Reshaping a nanobody against an archaeal MarR-type protein

A lone tryptophan sits in a loop of the target, an archaeal HTH MarR-type domain-containing protein, at a site where nonpolar side chains lie among glutamates, lysines and arginines. The binder is a nanobody of 124 residues. All structures and binding effects described here are computed, and none is an experimental finding.

Target sequence: MKKRESLVLDEKDDKAVQIFTDLGMPKNMAKTLLYLSQVPECKSVDIEQCANMRQPEVSNTINELRRRGWVKKRDLKKKSKGRPIHIYKPTTNLSEIIKTFEQEKLKEIECVKNDISELKNIIASR

Starting nanobody: QVQLVESGGGLVQAGGSLRLSCAASERLFGIRARGWFRQAPGKEREFVAAINLALDTTDYADSVKGRFTISRDNNKNTISLQMNSLKPEDTAVYYCAAGRRSLFIGLREYYNHWGQGTQVTVSS

Backbone model:
């Protein structure tokens, strides 16, 4: 299925970004992920425009997404002289990414439950 | 206020090793991540390595994988970064950090406590 390149996310995407943010994902990362899920691949400049980010911020965000295994990078060398063009592509669909994110979030919640249980034990031992 | 204090920085020849340590001034309750970041002159602070305390895992920047090892001691107030096979590109101020989130532990924005930094200089 072909998707149109978009520099601006729609209202459904904005709601998804807000939910991701409330769950602990940085806003710019959520925007980047939503954008990447709607295109087959993109360049750094597309992410800069979509998320209104400077190149160091794009690089930092992409490196975290790559570390998590959600985005891959390849370099496209030009025939003429110049820096390589960085091309980014999702490694899987958004549904699988949400499943992984959910599992990690539930683990974080379990840590909170364990902290509360420990506090109760400390107070009970008085 | 939690204070993080780095030690172990210095000058080393390329190919050498250093071990950085980071002590916390008090117990770190509610912390889900401990990590190291670094900043070279004129560059943004970048992720080096971290321990995800919720998943009980470690993670490393691509540039240091296989050369650096992050660890914590039994009391959990001190983390260390063993840096082997050092290169001039590793020259930077190294900061330790602690965060309350276990998600996205490579992002500096998720760390709530930072040390003052220790200089590591690798000469050729």
């Amino acid at each position: 299925m072909k998707k149109r390149e978009s520099l601006v996310l729609d209202e459904k995407d904005d709601k998804a970004v807000q939910i991701f943010t409330d769950l602990g994902m940085p806003k710019n990362m959520a925007k980047t992920l939503l954008y990447l899920s709607q295109v087959p691949e993109c360049k750094s400049v597309d992410i800069e425009q979509c998320a209104n980010m400077r190149q160091p911020e794009v690089s930092n965000t992409i490196n975290e997404l790559r570390r998590r295994g959600w985005v891959k990078k390849r370099d496209l060398k030009k025939k003429s002289k110049g820096r390589p063009i960085h091309i980014y592509k999702p490694t899987t669909n958004l549904s699988e990414i949400i499943k992984t994110f959910e599992q990690e979030k539930l683990k974080e919640i379990e840590c909170v439950k364990n902290d509360i249980s420990e506090l109760k034990n400390i107070i009970a031992s008085r | 206020q939690v204070q993080l204090v780095e030690s172990g920085g210095g000058l080393v020849q390329a190919g050498g090793s250093l071990r950085l340590s980071c002590a916390a001034s008090e117990r770190l309750f509610g912390i889900r991540a401990r990590g190291w970041f670094r900043q070279a002159p004129g560059k943004e602070r970048e992720f080096v390595a971290a321990i995800n305390l919720a998943l009980d895992t470690t993670d490393y920047a691509d540039s240091v994988k296989g050369r650096f090892t992050i660890s914590r001691d039994n009391n959990k107030n001190t983390i260390s970064l063993q840096m082997n096979s050092l290169k001039p590109e590793d020259t930077a101020v190294y900061y330790c950090a602690a965060g309350r989130r276990s998600l996205f532990i490579g992002l500096r924005e998720y760390y709530n406590h930072w040390g003052q930094g220790t200089q590591v200089t690798v000469s050729s």

Numbering runs sequentially along each chain and follows no antibody scheme. At the start, the binder's F104, in CDR3, rests against that tryptophan, target W70, and nearby M25, M29 and F101. Binder L107 lies on target P26, M29 and E64, while binder R32 and D59 form salt bridges with target D115 and R67. Every change is made in the nanobody, and each mutant is compared with the baseline, the best design so far.

A54V+L103M is predicted to stabilize the complex. In CDR2, A54 only grazes target K107 and C111, whereas the larger valine packs against them. In CDR3, methionine keeps the leucine's contacts with target F101 and E104 and also reaches K105. Fuller packing probably helps, though neither change can be credited alone. Both enter the baseline.

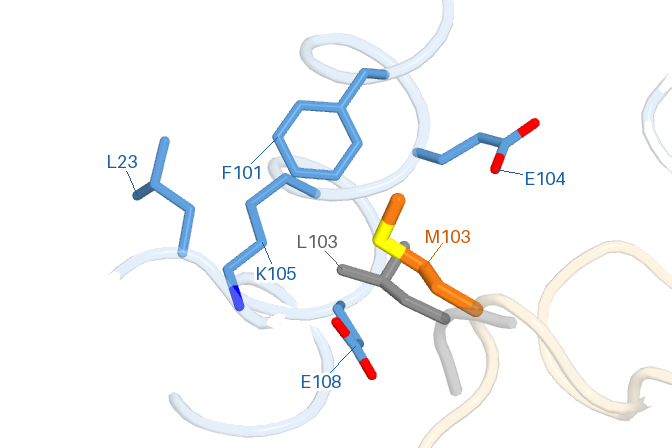
L103M near target F101, E104 and K105, with the old side chain in gray, the new one in orange and target residues in blue. Here and below, any dashes link polar atoms that lie close in one sampled model; a bond that most other predictions lack is treated as absent in the text.

With R32S+D59E, predicted affinity falls, and the baseline stands. R32 in CDR1 pairs with target D115, and D59 in CDR2 lies against target R67. Serine cannot form a salt bridge, and glutamate holds its charge farther out than aspartate. Either could matter, but the mutant yields no reliable pose to inspect.

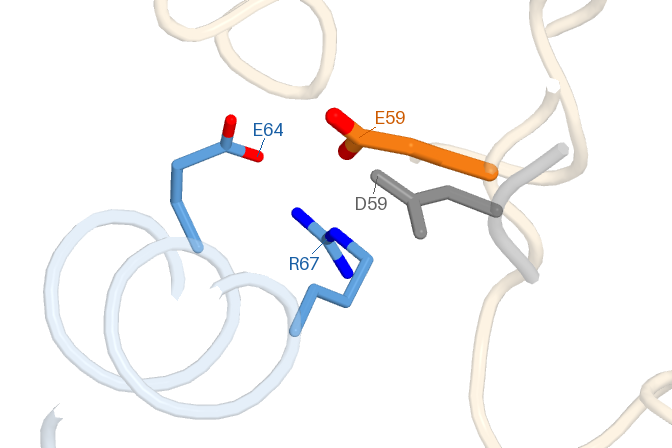
D59E beside target E64 and R67.

R101H is predicted to be harmless, with no clear gain. The CDR3 arginine hydrogen-bonds to the backbone of target G24, while the histidine merely brushes target E108. That bond appears dispensable here, and the baseline keeps arginine.

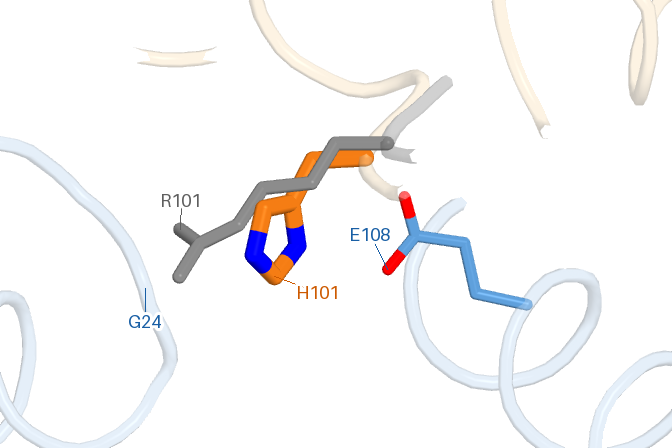
R101H with target G24 and E108.

S102Y+Y110S+N112D, all in CDR3, brings a predicted gain. Like the serine before it, Y102 hydrogen-bonds to target E108, but it also packs on E104 and E108 and bonds to the E104 backbone. S110 gives up the tyrosine's hold on target G24 and P26, and position 112 has no lasting contact in either form. Binder M103 gains a backbone hydrogen bond to target R68. The new contacts may outweigh those lost, and all three changes are carried forward.

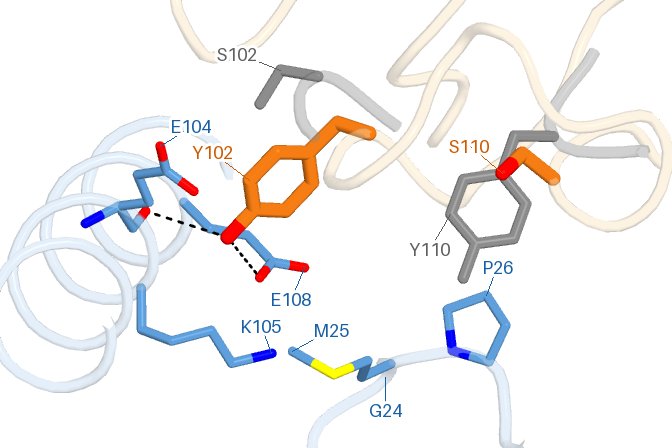
S102Y and Y110S with target G24, P26, E104 and E108.

Predicted affinity rises with L55G+R101H+I105Q, which becomes the baseline. Glycine removes a CDR2 contact with target E104, and binder N52 now packs against and hydrogen-bonds to that glutamate. H101 lies on target G24 and bonds to K105 and the L23 backbone, where arginine had only a glancing contact. Q105 adds a backbone hydrogen bond to target E64. Since R101H alone made little difference earlier, any benefit from it probably depends on the surrounding changes.

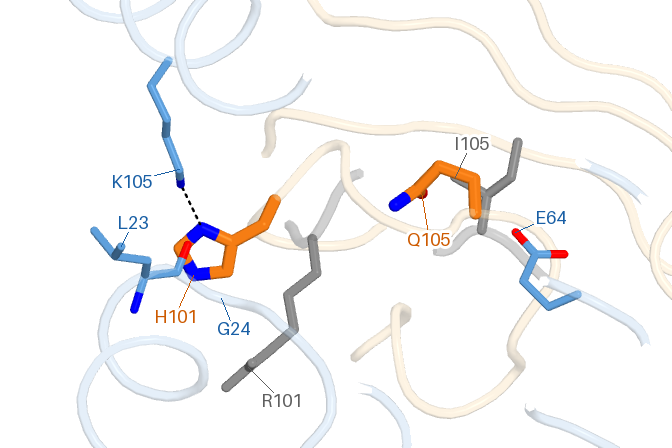
R101H and I105Q with target L23, G24, E64 and K105.

N52S+F104W+Q105I is predicted to destabilize the complex severely and is set aside. Serine loses the asparagine's bond to target E104, and isoleucine loses the backbone bond to E64. Tryptophan still touches target M25, M29 and W70, but misses L33, L65 and F101, all reached by phenylalanine. The larger ring may fit the pocket less deeply, although the lost polar contacts could matter as much.

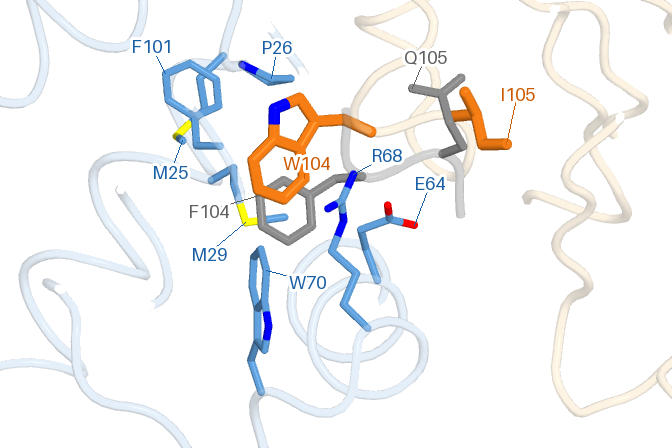
F104W and Q105I among target M25, M29, E64, W70 and F101.

V54D+F104A+S110T gives a large predicted loss and is not kept. Alanine touches only target P26 and E64, leaving the phenylalanine's nonpolar pocket unfilled, and the pose shifts. D54 packs on target C111, while T110, like serine, hardly meets P26. The missing ring is the likeliest cause, though it is not tested alone.

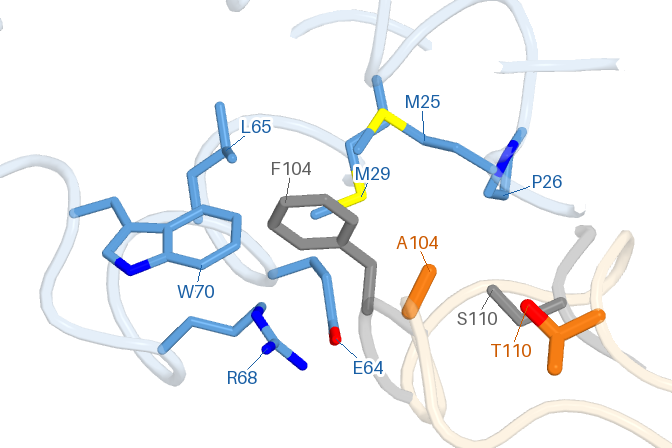
F104A and S110T with target P26, M29, L65 and W70.

S110Y is predicted to be very harmful, so serine stays. The restored tyrosine packs on target P26, and binder M103 gains contacts with target R68 and W70. However, binder N52 lets go of target E104, and framework Y60 loses its backbone bond to target R67. A bulky ring here may gain local contact at the expense of the fit elsewhere.

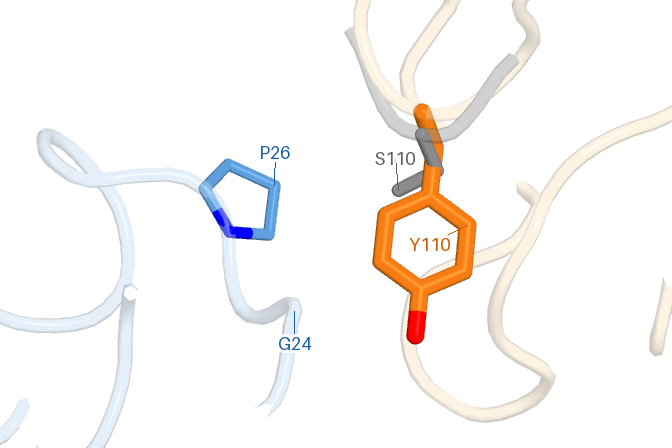
S110Y next to target G24 and P26.

For H101N+Y102H+L107K, predicted affinity falls steeply, and the mutant is dropped. The changes replace the histidine that bonds to target L23 and K105, the tyrosine on target E104, and the leucine covering target P26, M29, N60 and E64. A charge may be poorly tolerated on that partly nonpolar patch, but without a dependable pose the cause stays open.

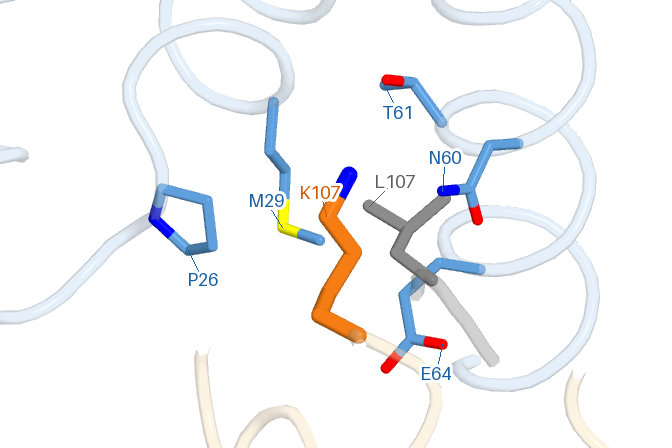
L107K with target P26, M29, N60 and E64.

D56E+Y102T leaves predicted affinity about level. In CDR2, the longer glutamate loses the salt bridge that D56 makes with target K107. Threonine trades the tyrosine's packing for hydrogen bonds to target E104 and E108, which suit its hydroxyl. Loss and gain may cancel, and the baseline is unchanged.

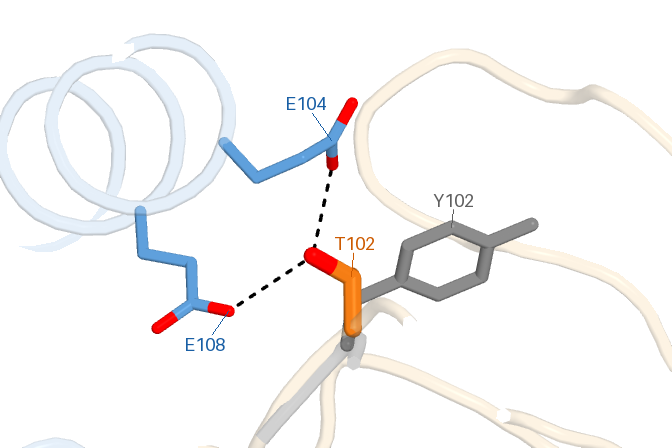
Y102T with target E104 and E108.

L107R+R108Y+E109K is predicted to destabilize the complex greatly and is discarded. Before the changes, binder L107 and E109 both rest on target P26, and R108 just reaches target N60. No trustworthy pose emerges afterward. This mutant also puts a positive charge in place of L107, which suggests, without proving, that the position favors a nonpolar side chain.

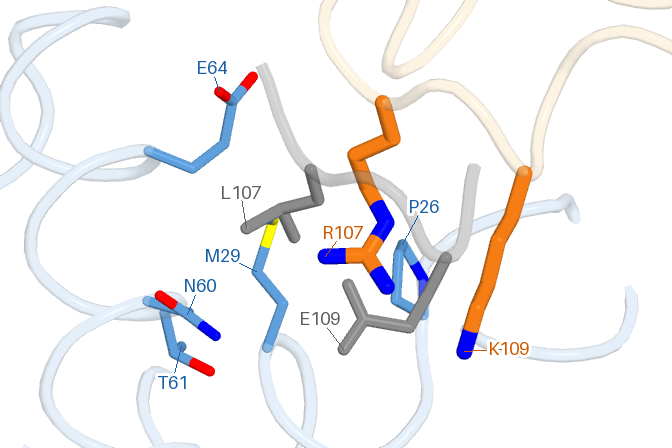
L107R and E109K near target P26, M29 and E64.

N52F+Y102L+L107V produces a predicted loss and is not adopted. Phenylalanine cannot replace the asparagine's hydrogen bond to target E104 and finds no stable partner. L102 packs on target K107 and E108 instead of E104. The shorter V107 keeps target P26 and E64 but loses M29 and N60. The losses at 52 and 107 plausibly both contribute.

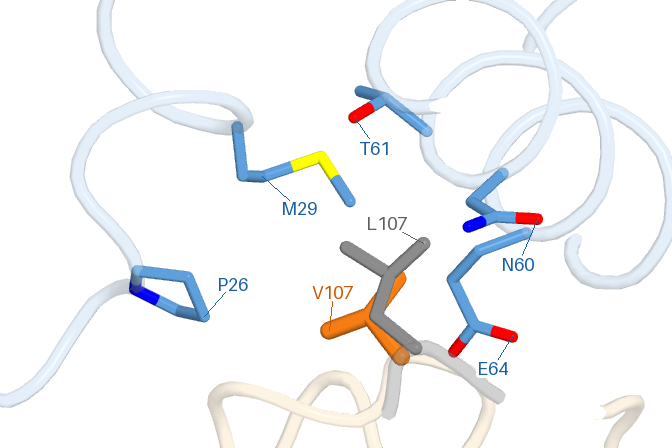
L107V with target P26, M29, N60 and E64.

R32N+F104E is predicted to be strongly harmful, and the baseline holds. Asparagine still touches target E108 but loses the salt bridge that arginine now makes there. The binder's new glutamate pairs with target R68, yet sits near the like charge of E64 and abandons L33, L65, W70 and F101. One ion pair seems poor compensation for the aromatic packing.

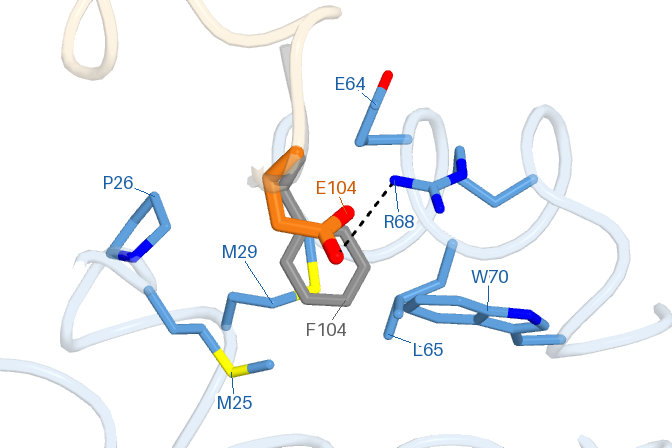
F104E among target M29, E64, R68 and W70.

With S110M, predicted affinity rises, and the change joins the baseline. Methionine packs on target P26, which serine scarcely reaches. Binder M103 gains a backbone bond to target R68, while L107 releases P26 and N60. Tyrosine also reached the proline, so that contact alone cannot explain the gain. The flexible methionine may fit without displacing binder N52 and Y60, whose bonds survive.

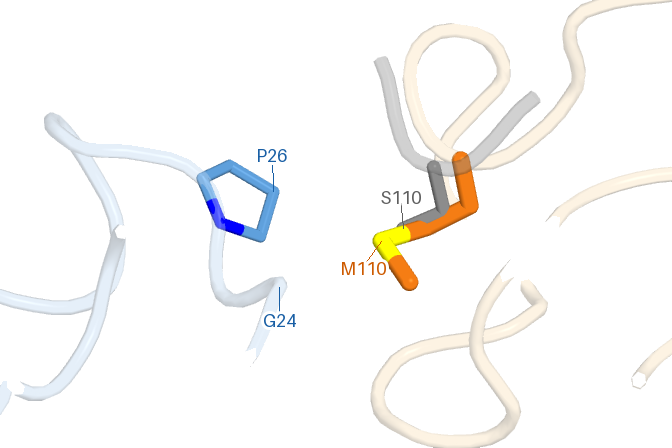
S110M beside target G24 and P26.

T57W causes a large predicted loss and is rejected. The CDR2 threonine hydrogen-bonds to target K107, whereas tryptophan makes no persistent contact. Binder N52 also leaves target E104, and R32 loses its packing on E108. The bulky ring probably unsettles this side of the interface in addition to removing a bond.

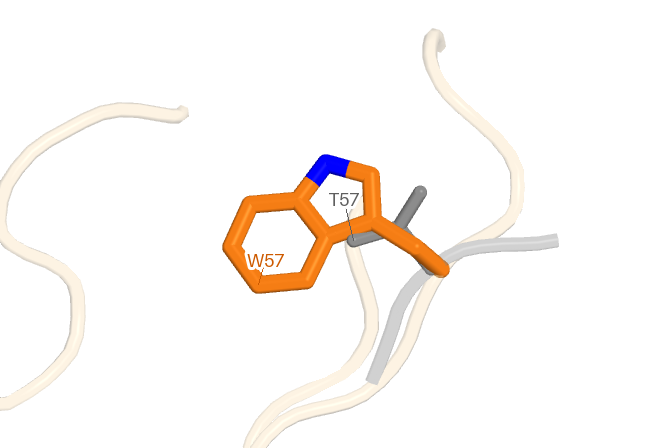
T57W with the old binder laid onto the new pose, where no target residue is near enough to be drawn.

The best design carries A54V+L55G+R101H+S102Y+L103M+I105Q+Y110M+N112D. It has a confidently modelled interface and is predicted to bind far better than the starting nanobody.

Final nanobody: QVQLVESGGGLVQAGGSLRLSCAASERLFGIRARGWFRQAPGKEREFVAAINLVGDTTDYADSVKGRFTISRDNNKNTISLQMNSLKPEDTAVYYCAAGRHYMFQGLREMYDHWGQGTQVTVSS

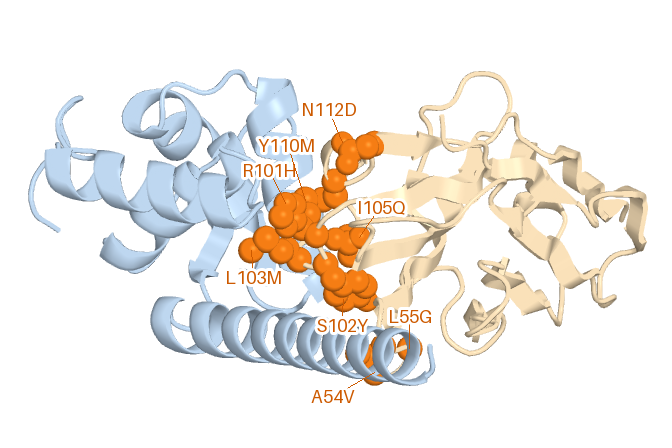
The final complex, with the target pale blue, the binder pale orange and side chains that differ from the start shown as orange spheres.

For this target, the predictions favor a CDR3 with F104 in the nonpolar pocket formed by target M25, M29, L33, L65, W70 and F101. Around it they favor methionine at binder position 103, leucine at 107 and a flexible methionine at 110 against target P26. H101 supplies hydrogen bonds, as does the backbone at 105 and 106 toward target E64, while position 102 appears to accept tyrosine or threonine.

Outside CDR3, the predictions favor matching the target's charges with binder R32 at E108, D59 at R67, and D56 and T57 at K107, along with N52 as a hydrogen-bond partner for target E104. They argue most directly against tryptophan at 57 and, once the loops are remodelled, tyrosine at 110. Less certainly, since these changes come only in combinations, they argue against replacing F104 or N52 and against shortening L107 or making it positively charged.